# Nanobody mutations at the surface of FliT

The target was the flagellar protein FliT from Clostridium: MDLKTYLEEFRDITLDTIDAFKKEEYELGDKLLDKRRKTIGRIEEIEYTIEEFRALDGEFQLRDLNKELEYTIEKERQKIRKELDEINLRRNTNNGYNTQNKSVIFSRKI

The starting nanobody, numbered sequentially along its chain, was: QVQLQESGGGLVQPGGSLRLSCAASGFTFSTYQMSWVRQAPGEGREWVSVISSSGGATYYVDSVKGRFTIARDNVKNTLYLLMDSLKSDDTAVYYCAKGKGPDYPDRDYYWGQGTQVTVSS

The two are predicted to dock like this:
């Protein structure tokens, strides 16, 4: 496969990954992130110039798509953090013990 | 068999609008990414827009951003391209394209016959 074909695949995987996280299908989203990582690995094995890569990146808007994915993942992390905070507030007795200094750190990072 | 039928092309003046449609049959439309691809005379194919299976994520080539809108109706199995602020550079045959789904290394595409869009003063 040539560089253009792999970058088209990367675009398509990124669109599906955004869609999976928006639908709250987080296990599918994680699986698609793994496919993205594999595709990046294949791209890194291809010999190309910086000019060839920049031309195709501009054609496929890969930077903008990656920004949208990052935003989508962070939005979903914040939603999950809010839900966990609400659960802890419901469990709160009167001592405030469960809520104020906890943070949820998700292992999935872009 | 996969069938894709484009319609809605025509002759318009610069600044005009068109709505392209693609009627799909022979596959479970709602599980596939769908695309619009155009080809001007003497040029290669250009991927104009792609939409995810649910419609939640879209891609546009830079030259059409803000002017074109891809949409899908998964009940009617129809793909749309709403084209506004048309320019002479948008003159091409526009094709509806179906990908193979989540098996990304297998990139066989099915195409319709295309619909001609001509932007001329």
């Amino acid at each position: 496969m040539d560089l253009k074909t792999y970058l088209e695949e990367f675009r398509d995987i990124t669109l599906d990954t955004i869609d999976a996280f928006k639908k709250e299908e987080y296990e599918l989203g994680d699986k698609l992130l793994d496919k993205r990582r594999k595709t990046i690995g294949r791209i890194e094995e291809i010999e190309y110039t910086i000019e060839e890569f920049r031309a195709l990146d501009g054609e496929f808007q890969l930077r903008d798509l990656n920004k949208e994915l990052e935003y989508t993942i962070e939005k979903e992390r914040q939603k999950i953090r809010k839900e966990l905070d609400e659960i802890n507030l419901r469990r709160n007795t009167n001592n405030g013990y469960n809520t104020q200094n906890k943070s949820v750190i998700f292992s999935r990072k872009i | 068999q996969v069938q894709l039928q484009e319609s809605g092309g025509g002759l318009v003046q610069p600044g005009g609008s068109l709505r392209l449609s693609c009627a799909a049959s022979g596959f479970t439309f709602s599980t596939y990414q769908m695309s619009w691809v155009r080809q001007a005379p003497g040029e290669g194919r250009e991927w104009v827009s792609v939409i995810s299976s649910s419609g939640g994520a879209t891609y546009y080539v830079d030259s059409v951003k803000g002017r074109f809108t891809i949409a899908r109706d998964n009940v009617k199995n129809t793909l749309y391209l709403l084209m506004d602020s048309l320019k002479s550079d948008d003159t091409a045959v526009y094709y509806c394209a179906k990908g193979k789904g989540p098996d990304y290394p297998d990139r066989d595409y099915y195409w319709g016959q295309g619909t001609q869009v001509t932007v001329s003063s």

All structures and binding outcomes here were computed rather than measured.

## Q33N+V50D

Against FliT, the Q33N+V50D candidate was predicted to be a worse binder than the starting design. In the binder's CDR1, Q33 had hydrogen-bonded to target D16 and the backbone of D12, while V50 in CDR2 had rested against target L15. The candidate could not be placed reliably. Asparagine may have been too short, or aspartate too polar beside a leucine, and we kept the start as our working design.

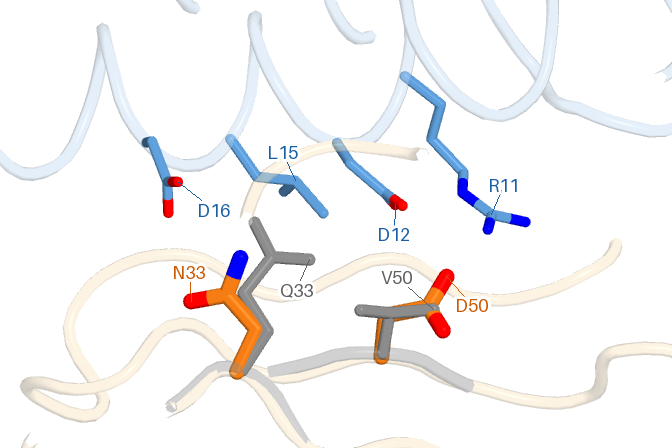
Q33N+V50D is overlaid on the earlier pose, with old side chains gray, new ones orange, and target R11, D12, L15 and D16 blue. In every panel, a dashed line is a polar contact in that particular model; the description keeps to bonds found in a majority of the models.

## S52R

Once S52R was introduced, the nanobody became a weaker binder in the prediction. S52 in CDR2 had hydrogen-bonded to target D19. You might expect arginine to suit an aspartate, but no dependable complex emerged. The site probably had room for a small hydroxyl group and little else, so serine stayed.

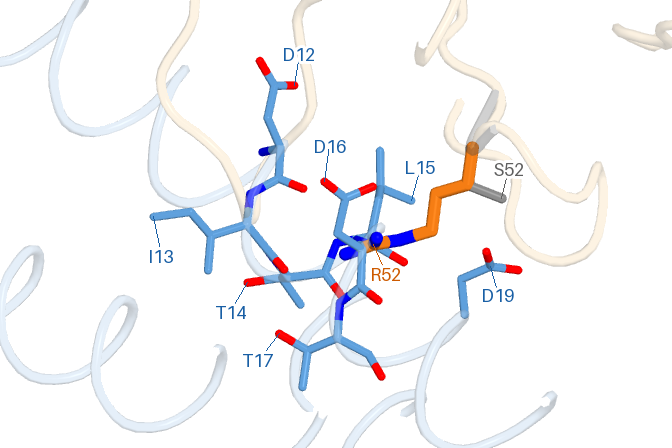
S52R is overlaid on the earlier pose near target L15, D16 and D19.

## R107P

With R107P applied, predicted binding was reduced. R107 in CDR3 had formed a salt bridge with target D12. Proline has no charge and restricts the backbone, and either property could have mattered. The candidate's position on FliT was uncertain, and we kept arginine.

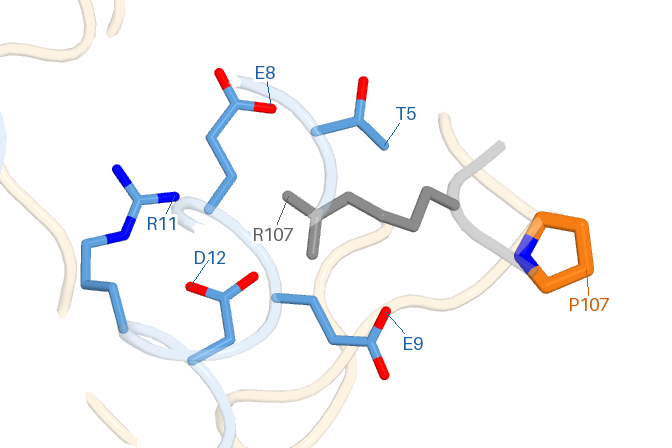
R107P is shown on the earlier pose beside target E8, R11 and D12.

## Q33H+R107K

The Q33H+R107K candidate was modelled as a worse binder than the working design. Lysine preserved the charge that had paired with target D12, and histidine could in principle have replaced glutamine's hydrogen bonding to target D16. Yet no trustworthy pose resulted, suggesting that exact geometry mattered at one or both sites. Neither mutation was kept.

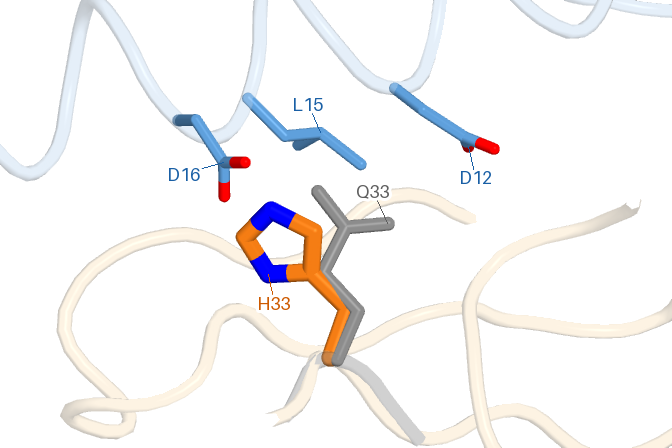
Q33H is shown on the earlier pose with target D12, L15 and D16.

## A57V+R107P

Introducing A57V+R107P weakened the computed binding. A57 in CDR2 had nestled against target L15 and I18, a hydrophobic patch that might have accepted valine. But the candidate had no reliable pose, and R107P had already been unfavorable alone, so we learned little about valine. Both were dropped.

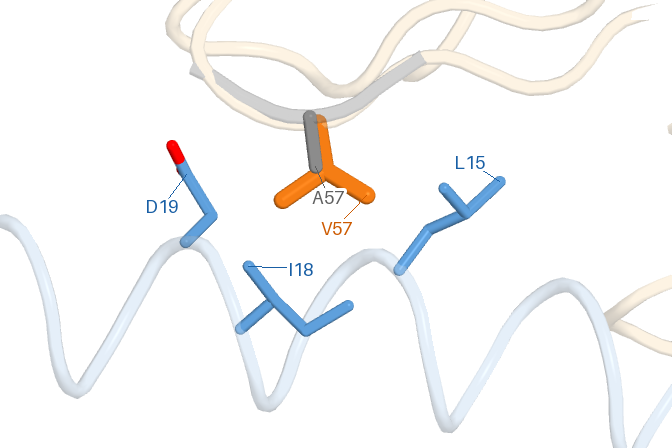
A57V is placed on the earlier pose beside target L15, I18 and D19.

## G99R

With G99R applied, predicted binding was greatly enhanced. G99 in CDR3 had made no consistent contact with FliT, whereas arginine reached target D12 and formed a salt bridge. Because this mutation came alone, we could credit it with the gain. The likely reason was that it brought a positive charge to an acidic stretch of helix from a previously unused position. This candidate became the working design.

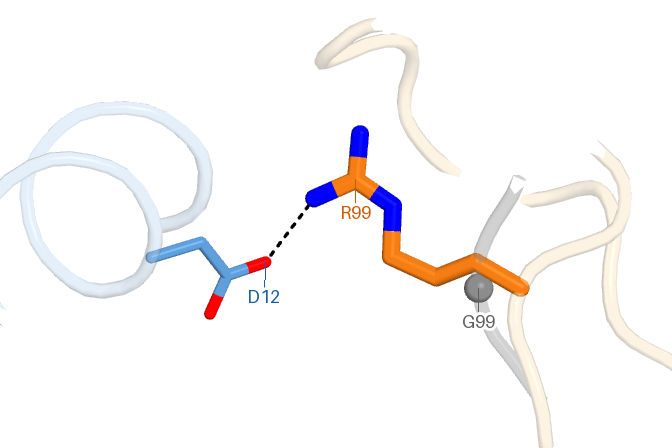
G99R is shown with target D12.

## P102K

The P102K candidate was predicted to be about as good a binder as the working design. Neither proline nor lysine at this CDR3 position engaged FliT consistently. Extra positive charge apparently offered little without a partner in reach, and we retained proline.

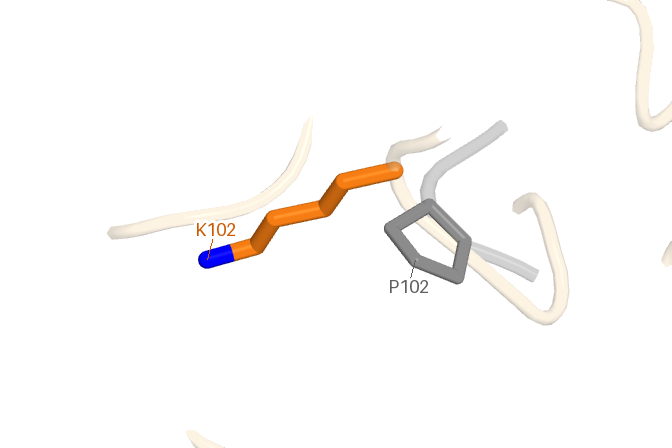
P102K is shown with no target residue close enough to be drawn.

## A57W+R107N

Once A57W+R107N was introduced, the nanobody was expected to bind far more weakly. Binder A57 had fitted against target L15 and I18, while R107, in this working design, only grazed target M1 and T5. Tryptophan may have been too bulky for alanine's place, but without a credible pose or separate tests, the cause stayed open. We kept neither.

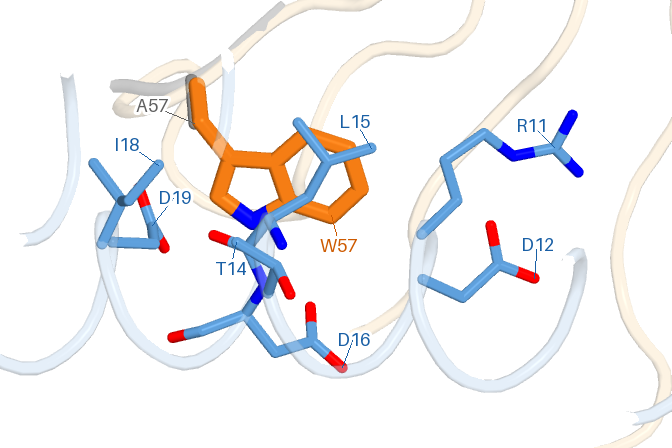
A57W is overlaid on the earlier pose near target L15, I18 and D19.

## G56P

With G56P applied, modelled binding was reduced. The backbone of G56 in CDR2 had hydrogen-bonded to target D19 and K22, whereas proline simply leaned against K22. Proline lacks a backbone amide hydrogen and limits how a loop can turn, which plausibly explained the loss. Binder Y59 gained a hydrogen bond to the backbone of target F60, and binder K65 settled against target Q61, but these apparently did not compensate. Glycine stayed.

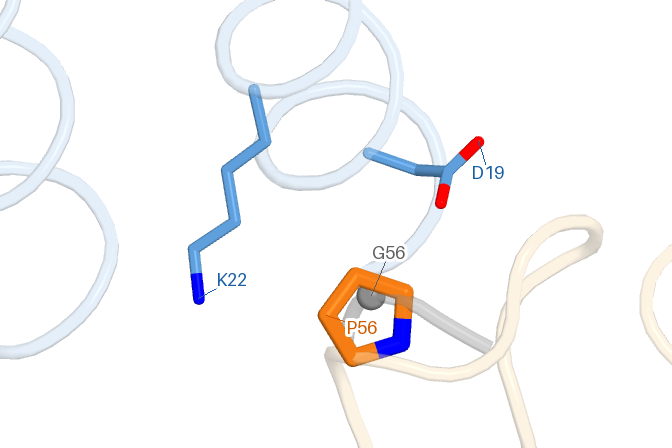
G56P is shown beside target D19 and K22.

## S52H+S53N

Toward FliT, the S52H+S53N candidate was a far worse predicted binder than the working design. Both CDR2 serines had hydrogen-bonded to target D19. Their replacements could also donate hydrogen bonds, but perhaps were too large to gather around the same carboxylate. No convincing arrangement was found, and we kept the serines.

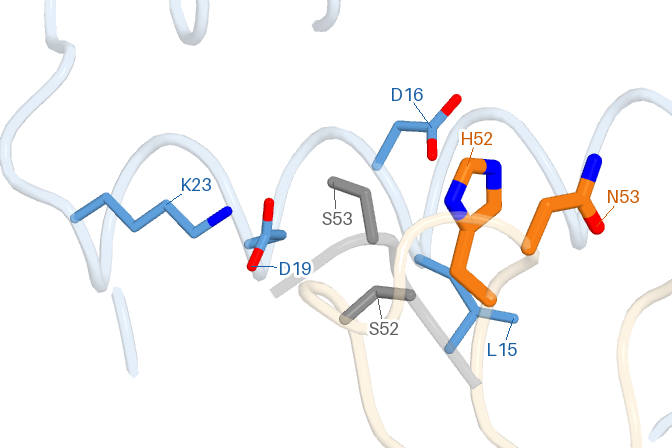
S52H+S53N is shown with target L15, D16, D19 and K23.

## G55L+R107K

Introducing G55L+R107K made the nanobody a much weaker binder in the calculation. G55 in CDR2 had only brushed target D19, and R107 had only brushed target M1 and T5, so the old contacts did not explain a loss this large. The new pose was unreliable. Perhaps the CDR2 turn needed glycine's flexibility. Both mutations were set aside.

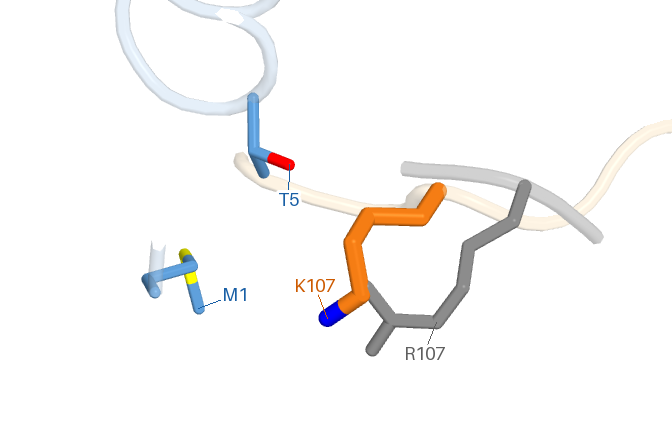
R107K is shown near target M1 and T5.

## Q33N+A57R

With Q33N+A57R applied, expected binding was sharply reduced. Asparagine shortened the side chain that had reached target D12 and D16, while arginine put a long, charged group where alanine had met target L15 and I18. Either could have disrupted the fit. The candidate's placement was unresolved, and the working design stood.

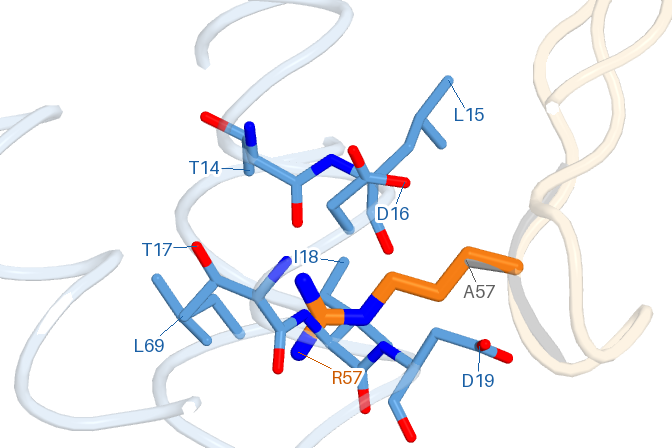
A57R is placed on the earlier pose near target L15, I18 and D19.

## Q33L+S52N

The Q33L+S52N candidate was computed to be a far worse binder than the working design. Leucine could not supply the side-chain hydrogen bonds that binder Q33 had made to target D12 and D16, and asparagine added bulk where binder S52 had met target D19. With no dependable structure, we could not separate these possible causes. Neither went forward.

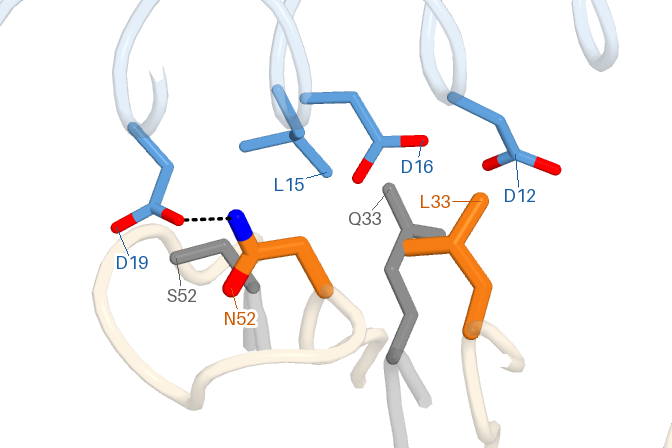
Q33L+S52N is shown with target D12, L15, D16 and D19.

## Q33I+A57R

Once Q33I+A57R was introduced, predicted binding became far weaker, and the pose was again uncertain. Isoleucine offered a hydrocarbon to acidic target D12 and D16, while arginine offered a charge to hydrophobic target L15 and I18. Both looked like chemical mismatches, although neither was tested alone, and both were discarded.

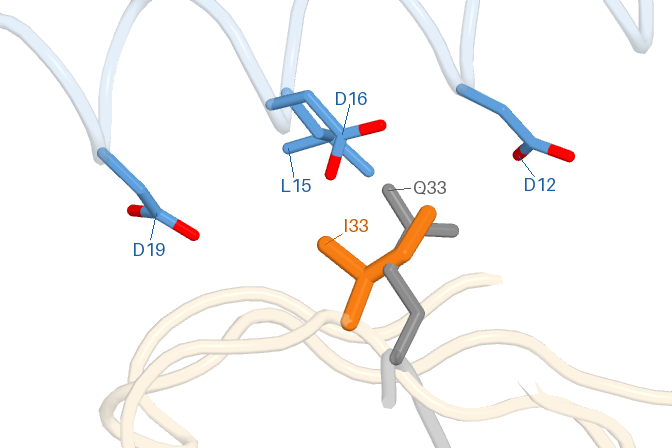
Q33I is shown beside target D12, L15, D16 and D19.

## S53D

With S53D applied, computed binding was reduced. Binder S53 had hydrogen-bonded to target D19, and aspartate instead put a negative charge next to it. The new side chain did form a salt bridge with target K23, and binder K65 gained contact with target Q61, but binder S54 lost its backbone hydrogen bond to D19. Repulsion and lost bonding probably outweighed the gains, so we retained serine.

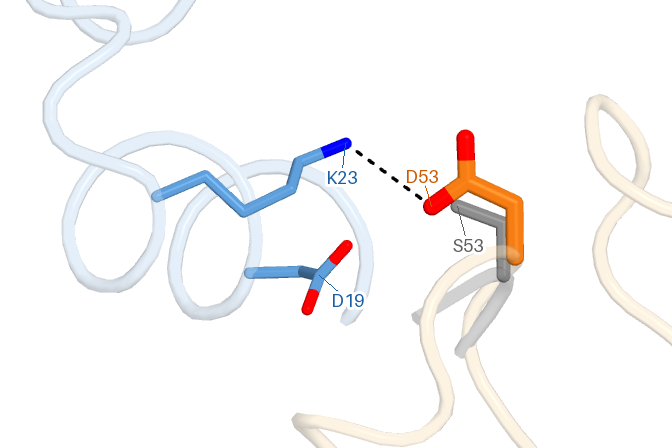
S53D is shown with target D19 and K23.

## S54R+Y104F

The S54R+Y104F candidate was predicted to bind far worse than the working design. S54 in CDR2 had hydrogen-bonded to target D19 and lain against K23, where arginine might have met repulsion. Y104 in CDR3 had covered target E9, D12, I13 and D16, and phenylalanine lacked the hydroxyl for its hydrogen bond to D16. No reliable complex showed which mattered more, and we dropped both.

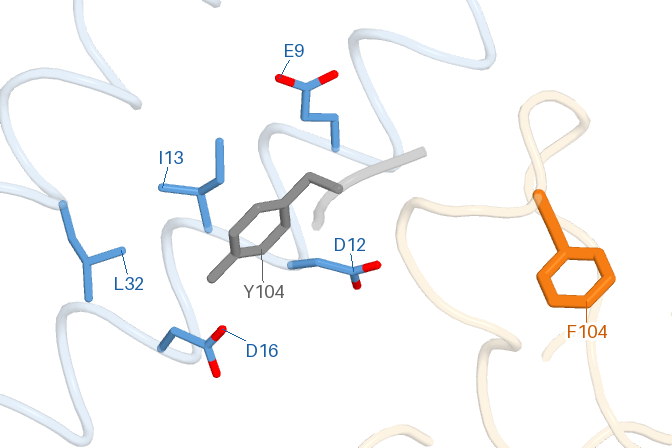
Y104F is overlaid on the earlier pose near target D12, I13 and D16.

## G56S+P105A

Once G56S+P105A was introduced, the nanobody became a tighter binder in the prediction. Serine at binder position 56 kept the backbone hydrogen bond to target K22 and used its side chain to bond to D19, which glycine had reached through its backbone. In CDR3, P105 had lacked any lasting contact, and alanine only skimmed target M1 and E9. The gain could have come from the new hydroxyl or from a less constrained CDR3. Both mutations entered the working design.

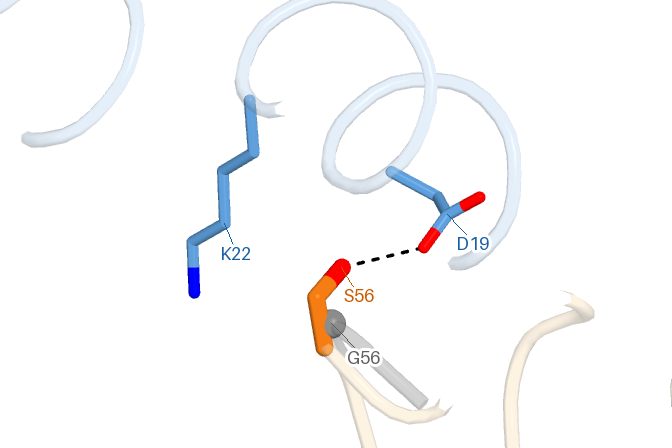
G56S is shown beside target D19 and K22.

## V50D+R107Y

With V50D+R107Y applied, modelled binding was greatly reduced. In the working design, binder R107 now lay against target T5 and E8 and formed salt bridges with E8 and D12, despite the like charge of target R11 nearby. Tyrosine could not make those bridges, and aspartate put a charge where binder V50 had touched target L15. Either might have explained the lack of a settled pose. We kept neither.

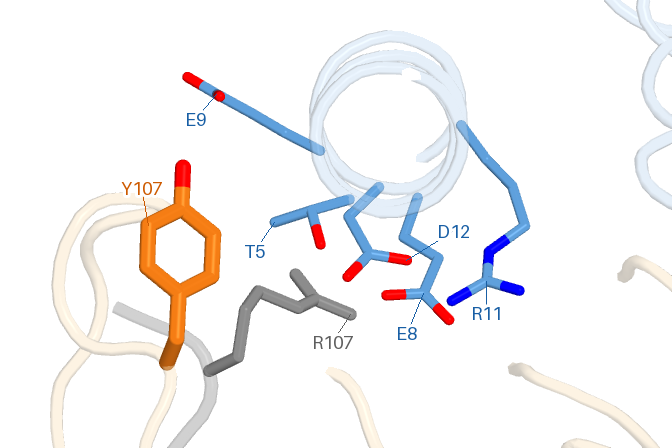
R107Y is placed on the earlier pose near target T5, E8, R11 and D12.

## S56G+G101T

Against FliT, the S56G+G101T candidate was predicted to be a better binder than the working design. The restored G56 bonded to target D19 and K22 through its backbone, while position 101 in CDR3 made no persistent contact as glycine or threonine.

The surrounding contacts shifted. Binder S52 gained packing against target L15 and D16, and S53 moved its side-chain hydrogen bond from target D19 to D16. Binder S54 lost its side-chain bond to D19, and binder K65 lost its salt bridge with target D64. Threonine may have acted indirectly through loop shape, but the contacts did not clearly explain the gain. We carried both mutations forward.

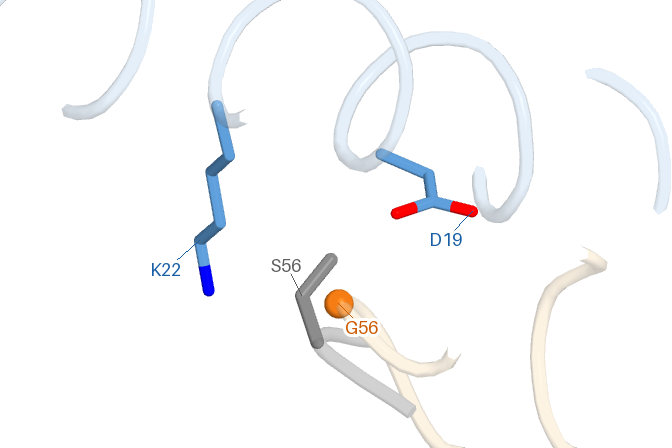
S56G is shown with target D19 and K22.

## G99R+G101T+P105A

The best design overall carried G99R+G101T+P105A, with position 56 back at glycine. It was predicted to bind far better than the start, and its interface was modelled with confidence.

Its sequence was: QVQLQESGGGLVQPGGSLRLSCAASGFTFSTYQMSWVRQAPGEGREWVSVISSSGGATYYVDSVKGRFTIARDNVKNTLYLLMDSLKSDDTAVYYCAKRKTPDYADRDYYWGQGTQVTVSS

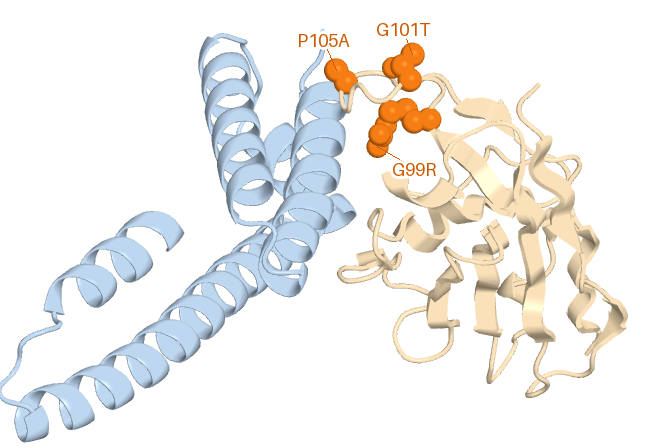
The whole complex is shown with FliT pale blue, the binder pale orange, and the side chains of G99R, G101T and P105A as orange spheres.

So what did FliT want from a binder? The predictions favored positive charges and hydrogen-bond donors placed precisely along its acidic helix. Binder R99, the only individually isolated gain, paired with target D12, and R107 paired with target E8 and D12. Binder Q33 and Y104 hydrogen-bonded to target D16, with the tyrosine also resting against target I13, L32 and K35.

In CDR2, the predictions favored small residues: serines at 52 to 54 around target D19, and glycine or serine at 56. Compact hydrophobic side chains at binder V50 and A57 covered target L15, with A57 also meeting I18. Binder Y59 lay against target R11, F60 and Q61, and framework residues Y60, D62 and K65 hydrogen-bonded to that same Q61.

The clearest things to avoid, judging from single mutations, were arginine at binder position 52, aspartate at 53, and proline at 56 or 107. Paired mutations also argued, less directly, against replacing Q33, putting a charge at 50, or adding bulk at 57. Overall, the predictions favored keeping CDR2 compact and adding positive charge in CDR3 where it could reach an acidic partner.